A single phenylalanine, carried on a loop near a set of β-strands, marked the binding site on a predicted micrococcal nuclease-like protein from Robiginitalea biformata. A helical minibinder of 67 residues was varied against this site, each mutant being made from and compared with the best design so far, termed the baseline. All structures and effects on binding described here were computed, and none was measured.

Target sequence: MVVGAEFNSQAKIEELTGRVVGITDGDTFTLLKHDSTTVKIRLASIDCPERKQAYSAKAKEFVSNAIFGKEVRVEIQSFDRYRRAIALVYYGRKCLNEELLKNGFAWHYKKYSKDARLQSMEDKARKLRRGLWADAHPVAPWNWRER

Starting binder sequence: SEKEEKLKKLIAYLKLLIKKYKKAAKRLKNASDDDDKDEIEEDLDVLKQIYKYIIIMIKEIIEKLSQ

In silico complex, binder last:
């Protein structure tokens, strides 16, 4: 009988807590760790509007209001080639990655994530025309980058 | 003390931030492309944001040490 082991099934590389000291954009921020060193965090599984793209400033504002200057919990999945920690970020009882989807400030990045829950959150935001989904012709950030 | 050690680390970090800021400012001065300039300006804005917040943390530690 295996009970409880399923709650800790696969390792995330690392779990950190720290204070948010800088917001770069909707999906990237700087965390000050307890040892007074910093790490740049990139939100896993989602993609926010790019610079100069519609809703970029609103996504950044949402993230700033949610976490700037606050203690957050960060579950690191990997590091990218730019030394950013790819992570899920929690504040209070909320997951920032999920809140951005629910409020229409981010896209589920299906190239890197097959999570049906995240897709459902995006689908609901689209149906309710939240945030960027109020735009008649929203352009995904990965397509915007090709332009 | 623990507060004094944290203060030393934060001051060392401020010195690093100043170095990074000076480098980015020089890159901005030498940049010719508008997209490069915008990107560097965003980097400078983030560095200023971090710097200001770290200063607040340092002031709070100094205030507690004076009590």
């Amino acid at each position: 009988m295996v009970v409880g082991a399923e709650f800790n099934s696969q390792a995330k590389i690392e779990e950190l807590t720290g204070r948010v000291v800088g917001i770069t954009d909707g999906d990237t921020f700087t965390l000050l760790k307890h040892d007074s060193t910093t790490v740049k965090i990139r939100l896993a599984s989602i993609d926010c509007p790019e610079r100069k793209q519609a809703y970029s400033a609103k996504a950044k504002e949402f993230v700033s209001n949610a976490i700037f200057g606050k203690e957050v919990r960060v579950e690191i999945q990997s590091f990218d080639r730019y030394r950013r920690a790819i992570a899920l970020v929690y504040y209070g009882r909320k997951c920032l990655n999920e809140e951005l989807l629910k409020n229409g400030f981010a896209w589920h990045y299906k190239k890197y994530s097959k999570d049906a829950r995240l897709q459902s959150m995006e689908d609901k935001a689209r149906k309710l025309r939240r945030g960027l989904w109020a735009d008649a012709h929203p352009v995904a950030p990965w397509n915007w980058r090709e332009r | 003390s623990e507060k004094e050690e944290k203060l030393k680390k934060l001051i060392a970090y401020l010195k690093l931030l100043i170095k990074k800021y000076k480098k980015a400012a020089k890159r901005l001065k030498n940049a010719s492309d508008d997209d490069d300039k915008d990107e560097i300006e965003e980097d400078l804005d983030v560095l200023k944001q971090i710097y200001k917040y770290i200063i607040i943390m340092i002031k709070e530690i100094i205030e507690k040490l004076s009590q």

The binder's second helix supplied most of the starting interface. It lay across the target's strand from Val21 to Thr24, touched the target's Phe68, and presented acidic side chains to the target's Arg51 and Lys52. The first helix met target residues Leu32, Ser36 and Thr38.

The first mutant carried lysine in place of Val46, which rested on the target's Thr24, and methionine in place of Ile54, which grazed the target's Val21 and Leu32. Predicted binding was far weaker, and the binder could not be placed reliably. A long, charged side chain may have been hard to fit against the strand, although the two substitutions were not separated.

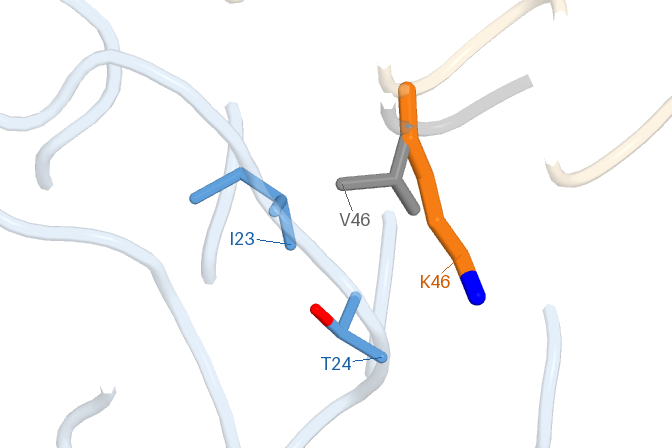
Lysine in place of Val46 near target Ile23 and Thr24, with the old side chain gray, the new one orange and target residues blue. Dashes in these pictures mark polar contacts in a single prediction; the text follows the consensus of the predictions, so the two can differ.

Tryptophan was next put in place of Gln49, which lay against the target's Gly22 and Phe68 and hydrogen-bonded to the backbone of its Ile23. This mutant came out far behind in the prediction, with no dependable bound arrangement. The indole was probably too bulky for a spot so close to the target's main chain.

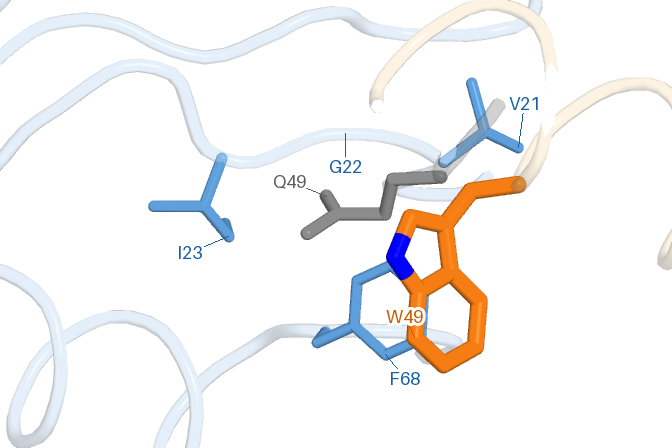
Tryptophan in place of Gln49, with target Val21, Gly22, Ile23 and Phe68.

Phenylalanine in place of Leu10, which touched the target's Leu32, was combined with glycine in place of Glu42, a salt-bridge partner of the target's Arg51. Predicted binding weakened. Phe10 reached the target's Leu32 and Ser36, while Gly42 lost the bridge, though another formed between binder Asp45 and target Lys60. Glycine's tendency to loosen helices could have contributed, as could the larger ring.

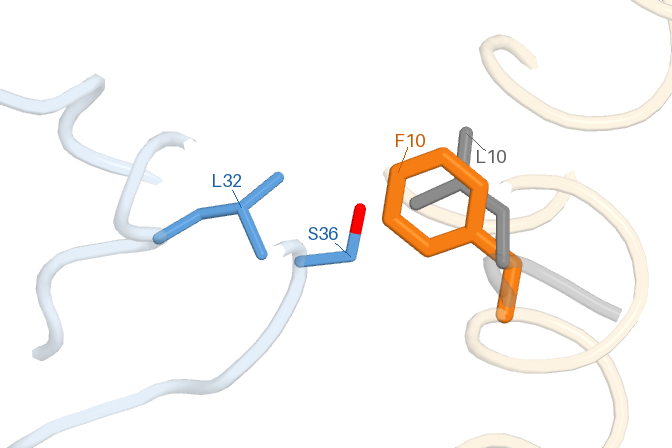
Phenylalanine in place of Leu10, beside target Leu32 and Ser36.

Another mutant had lysine in place of Ile50, which sat on the target's Val21 and Thr30, and threonine in place of Ile55, which had no lasting target contact. It fell behind in the prediction. Lys50 kept the same neighbours and Thr55 stayed off the interface. Charge on a largely nonpolar patch was one plausible cost, and poorer packing within the binder another.

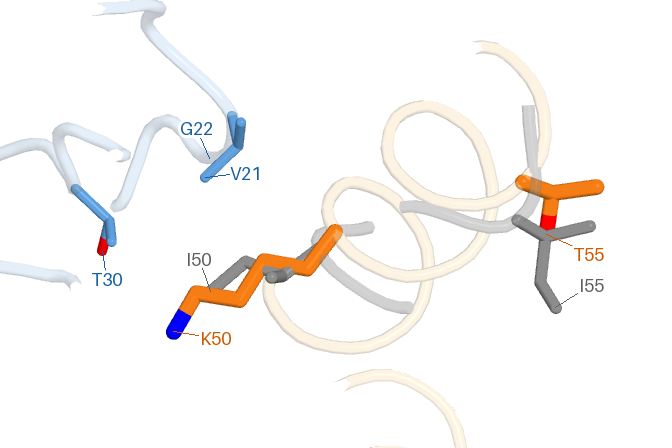
Lysine in place of Ile50 and threonine in place of Ile55, with target Val21, Gly22 and Thr30.

Glutamine in place of Glu42 neutralized the side chain that paired with the target's Arg51. Predicted binding was stronger, and this mutant became the baseline. Gln42 lay against the target's Thr24 and hydrogen-bonded to its backbone, while binder Asp45 gained a salt bridge to target Lys60 and binder Asp35 lost one to target Lys52. An amide can donate hydrogen bonds where a carboxylate cannot, which may have suited the strand better.

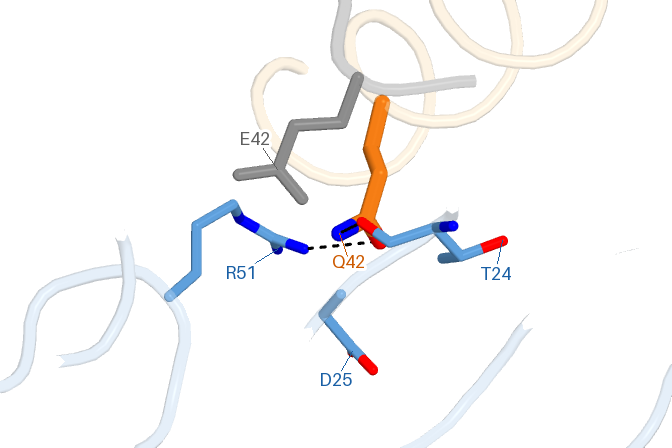
Glutamine in place of Glu42, among target Thr24, Asp25 and Arg51.

On this baseline, leucine in place of Glu39, which had no regular partner on the target, accompanied aspartate in place of Met57, which leaned on the target's Leu32. The prediction put the pair far behind. Leu39 lay along the target's Arg51, and Asp57 exchanged the Leu32 contact for a salt bridge to the target's Arg19. That bridge apparently could not offset the lost packing and other disturbances, including the parting of binder Asp45 from target Lys60.

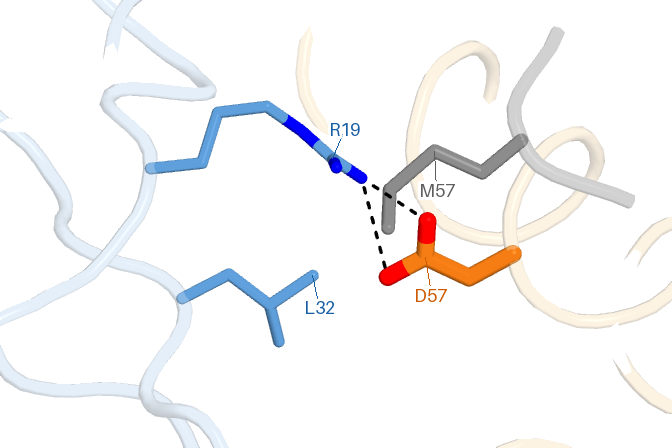
Aspartate in place of Met57, with target Arg19 and Leu32.

Asparagine in place of Gln49 shortened the side chain that touched the target's Gly22 and Ile23 and bonded to the latter's backbone. The result was weaker predicted binding. Asn49 bonded instead to the backbone of the target's Val21, and the binder shifted, taking its Tyr13 off the target's Thr38. Glutamine's reach thus seemed to help set the helix's position along the strand.

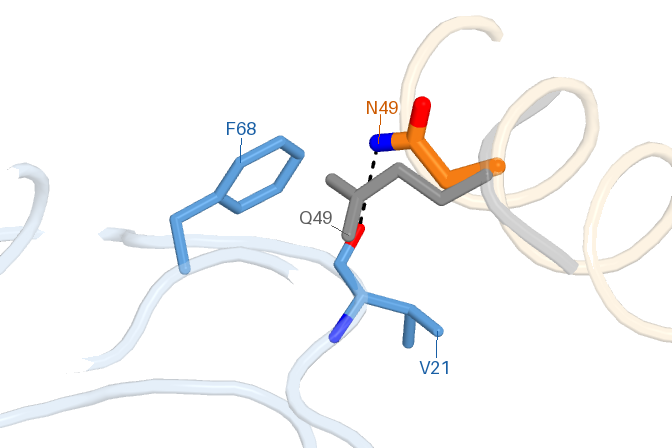
Asparagine in place of Gln49 near target Val21 and Phe68, with the old binder laid onto the new pose.

Leucine was then tried in place of Val46, the neighbour of the target's Thr24. Predicted binding was essentially unchanged, and valine was retained. Leu46 extended to the target's Gly22, but binder Gln42 lost its hold on Thr24, so gain and loss may have cancelled.

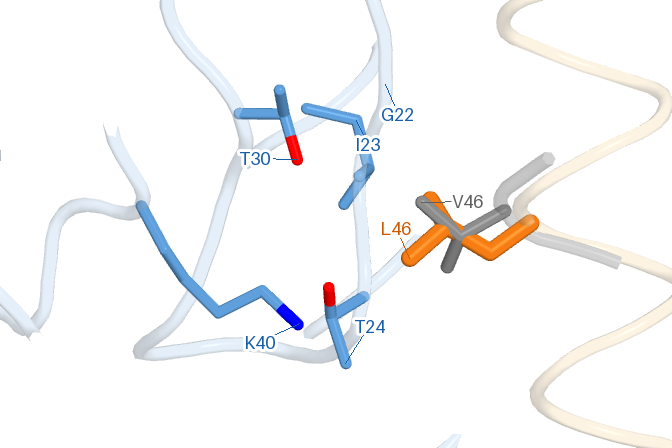
Leucine in place of Val46, with target Gly22, Ile23, Thr24, Thr30 and Lys40.

Methionine in place of Glu39, a residue without a stable target contact, came out behind in the prediction. Met39 settled against the target's Arg51, and the hydrogen bond from binder Gln42 to target Thr24 disappeared. Removing a negative charge near a basic loop was probably unfavorable as well.

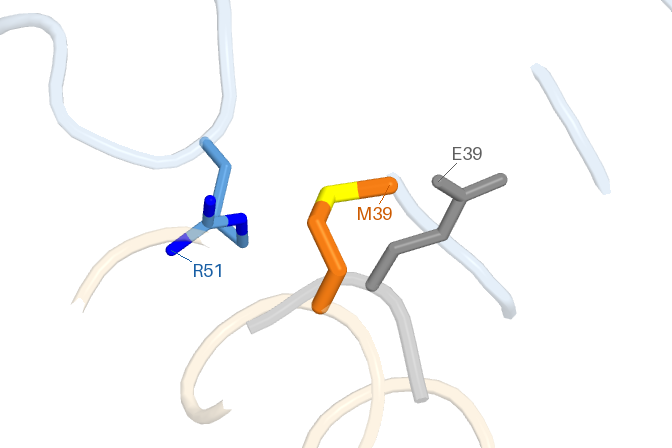
Methionine in place of Glu39, beside target Arg51.

Glycine in place of Tyr53 removed a side chain that contacted the target's Arg19, Val21, Phe68 and Gly69 and hydrogen-bonded to the Gly69 backbone. Binding was predicted to be much weaker, and no trustworthy model of the complex emerged. Glycine presumably left this patch uncovered while making the helix more flexible.

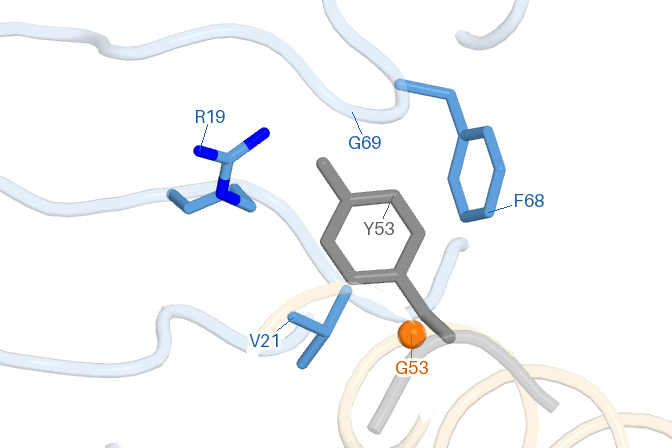
Glycine in place of Tyr53, with target Arg19, Val21, Phe68 and Gly69.

The next mutant had alanine in place of Leu10, which in this baseline only brushed the target's Leu32 and Ser36. It finished far behind in the prediction. Ala10 still skimmed Ser36, and so small a local change hardly explained the result. Because binder Gln42 and Tyr53 also lost contacts, leucine may have helped hold the two helices in position.

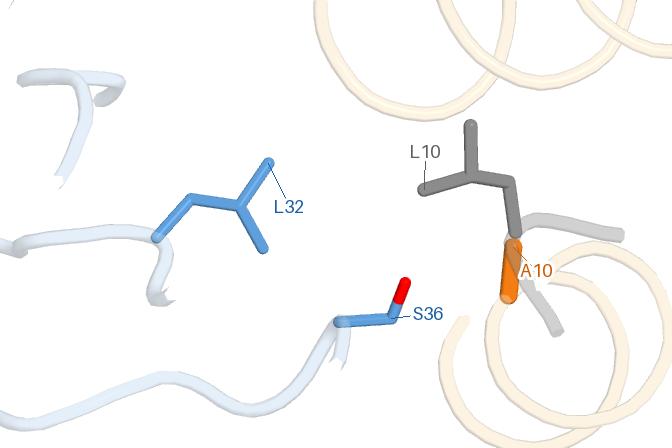
Alanine in place of Leu10, near target Leu32 and Ser36.

Alanine in place of Lys6, marginally in contact with the target's Ser36, was paired with methionine in place of Gln42, the hydrogen-bond partner of the target's Thr24. Predicted binding was weaker. Ala6 remained peripheral, whereas Met42 left Thr24 for the target's Arg51, and the bridge from binder Asp45 to target Lys60 broke. Despite new contacts elsewhere, losing the amide was a likely cost, though it was not tested alone.

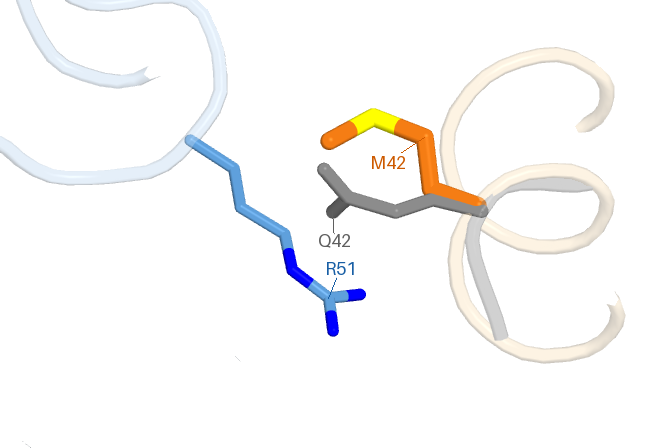
Methionine in place of Gln42 near target Arg51, with the old binder laid onto the new pose.

With tryptophan in place of Ile54, which now rested on the target's Leu32, predicted binding became far weaker. Trp54 touched both Val21 and Leu32 of the target, while binder Tyr53 lost its bond to target Gly69. The contacts did not account for so large a drop, but the ring may have kept the helix from seating closely.

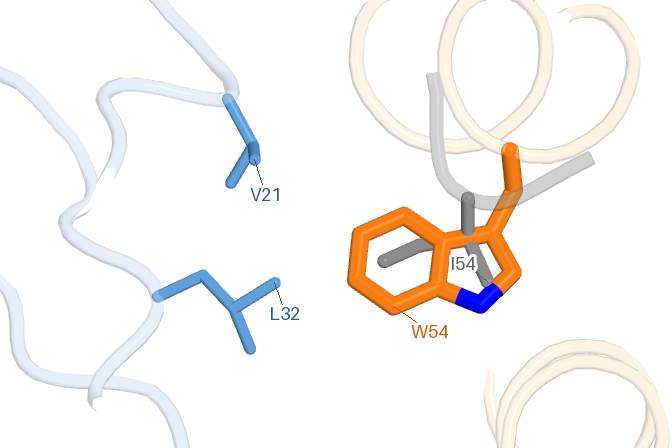
Tryptophan in place of Ile54, with target Val21 and Leu32.

Arginine in place of Tyr13, which touched and hydrogen-bonded to the target's Thr38, was introduced with aspartate in place of the unpaired Glu39. This mutant came out ahead in the prediction, and both substitutions entered the baseline. Arg13 bonded to the backbone of the target's Ser36 and lay against its Thr37, while Asp39 formed a salt bridge with its Arg51. The shorter acid may have placed its charge better, but either substitution could have supplied the gain.

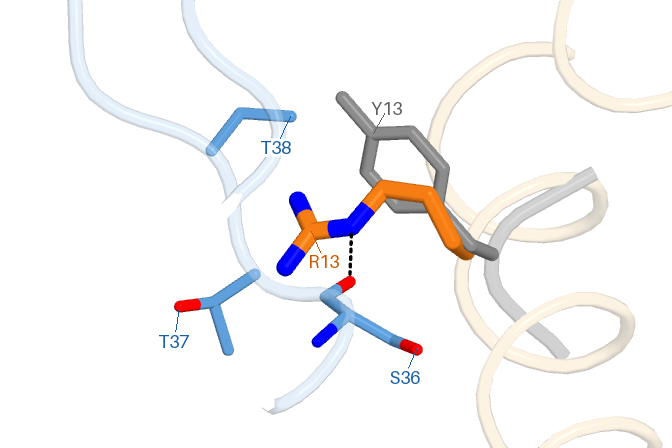
Arginine in place of Tyr13, beside target Ser36, Thr37 and Thr38.

Arginine in place of Lys9, which contacted the target's Ser36, was then combined with tyrosine in place of Arg13, which engaged its Ser36 and Thr37. The mutant was about level in the prediction, so the baseline stood. Arg9 added a bond to the backbone of the target's Asp35, and Tyr13 returned to the target's Thr38. This hinted that Asp39 lay behind the preceding gain, unless Arg9 compensated for the loss of Arg13.

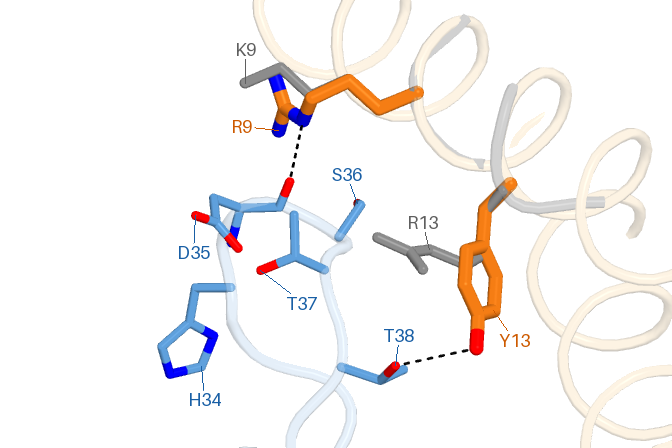
Tyrosine in place of Arg13 and arginine in place of Lys9, along target His34 to Thr38.

Isoleucine in place of Met57, which lay on the target's Leu32, gave weaker predicted binding. Ile57 made only glancing contact with the target's Arg19 and Leu32, although binder Arg13 gained a bond to target Thr38. The branched side chain probably lacked methionine's reach, a limitation shared by the aspartate tried earlier.

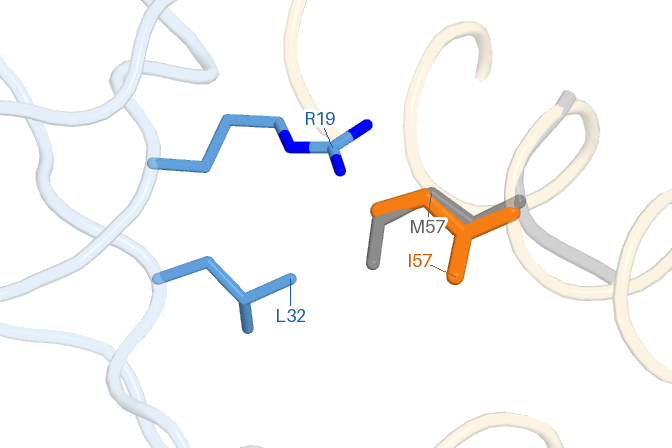
Isoleucine in place of Met57, near target Arg19 and Leu32.

Isoleucine in place of Leu10, by then against the target's Ser36, was tested with leucine in place of Asp38, which formed a salt bridge with the target's Lys52. Predicted binding weakened sharply. Ile10 scarcely reached Ser36, and Leu38 lay on the target's Arg51 with the bridge gone. Both the missing charge and altered packing between the helices were plausible causes.

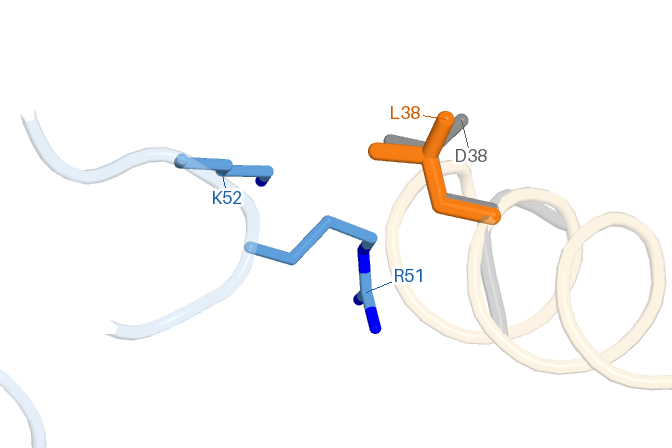
Leucine in place of Asp38, with target Arg51 and Lys52.

Aspartate in place of Ser32, a binder loop residue away from the interface, left predicted binding much as it was and was not kept. Asp32 likewise found no partner, presumably lying too far from the target to matter.

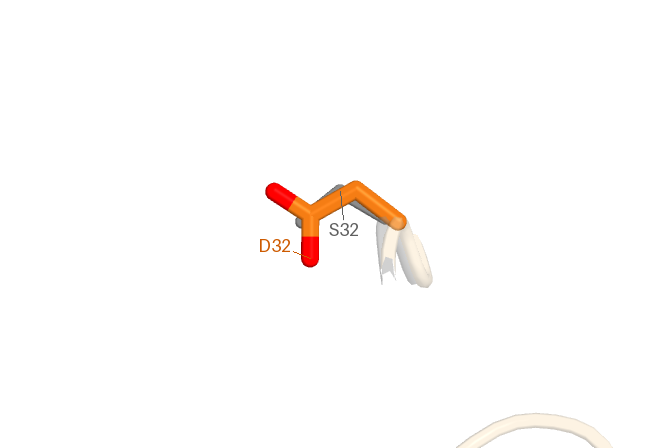
Aspartate in place of Ser32, with no target residue close enough to be drawn.

Methionine was put in place of Tyr53, which still spanned the target's Arg19, Val21, Phe68 and Gly69 and bonded to the Gly69 backbone. Predicted binding strengthened, and the substitution was adopted. Met53 kept the packing on Val21, Phe68 and Gly69 without the hydrogen bond, while the target's Arg19 gained a contact with binder Met57 and a salt bridge with binder Glu60. Taken with the glycine mutant, this suggested that nonpolar coverage mattered most here, and that a slimmer side chain freed Arg19 for other partners.

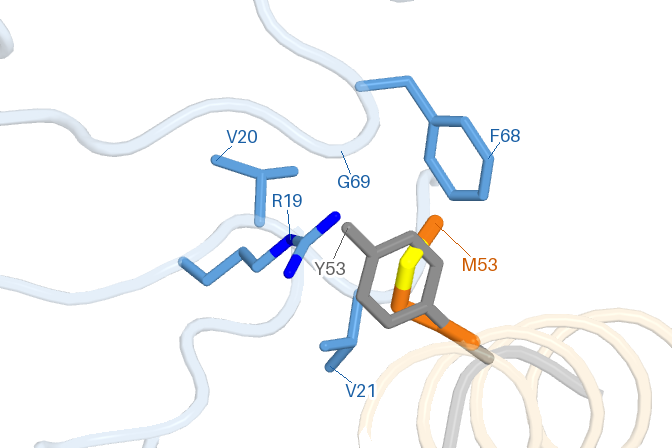
Methionine in place of Tyr53, among target Arg19, Val20, Val21, Phe68 and Gly69.

This mutant was the best design overall, differing from the start by Arg13, Asp39, Gln42 and Met53. Its predicted binding was far stronger than that of the starting design, and its interface was modelled with confidence.

Final binder sequence: SEKEEKLKKLIARLKLLIKKYKKAAKRLKNASDDDDKDDIEQDLDVLKQIYKMIIIMIKEIIEKLSQ

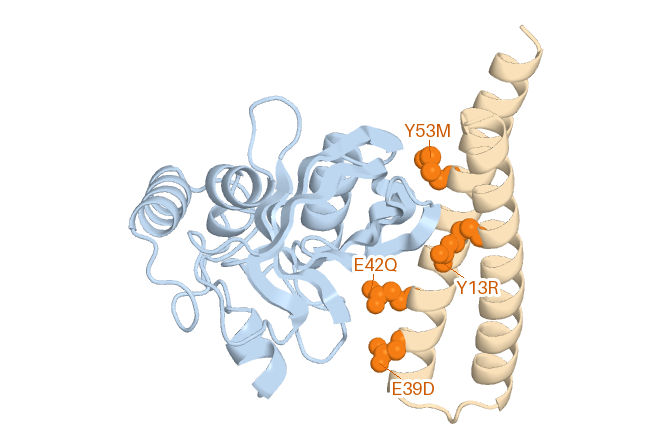
The final complex, with the target pale blue, the binder pale orange and side chains that differ from the start as orange spheres.

Overall, the predictions favored a helix laid along the target's strand from Val21 to Thr24, with glutamines at binder positions 42 and 49 bonding to its backbone. Around these they favored moderately sized nonpolar side chains: valine or leucine at 46, isoleucine at 50 and 54, methionine at 53 against the target's Phe68, and methionine at 57 reaching its Leu32. Acids at binder positions 38, 39, 45 and 60 complemented the target's Lys52, Arg51, Lys60 and Arg19, respectively. On the first helix, Leu10 was best retained despite its modest contacts, and position 13 appeared to accept arginine or tyrosine as a hydrogen-bonding residue. The predictions argued against tryptophan at 49 or 54, shorter side chains at 10, 49 or 57, glycine at 53 and methionine at 39. Less certainly, since the evidence came from double mutants, they also disfavored lysine at 46 or 50 and the loss of the acid at 38.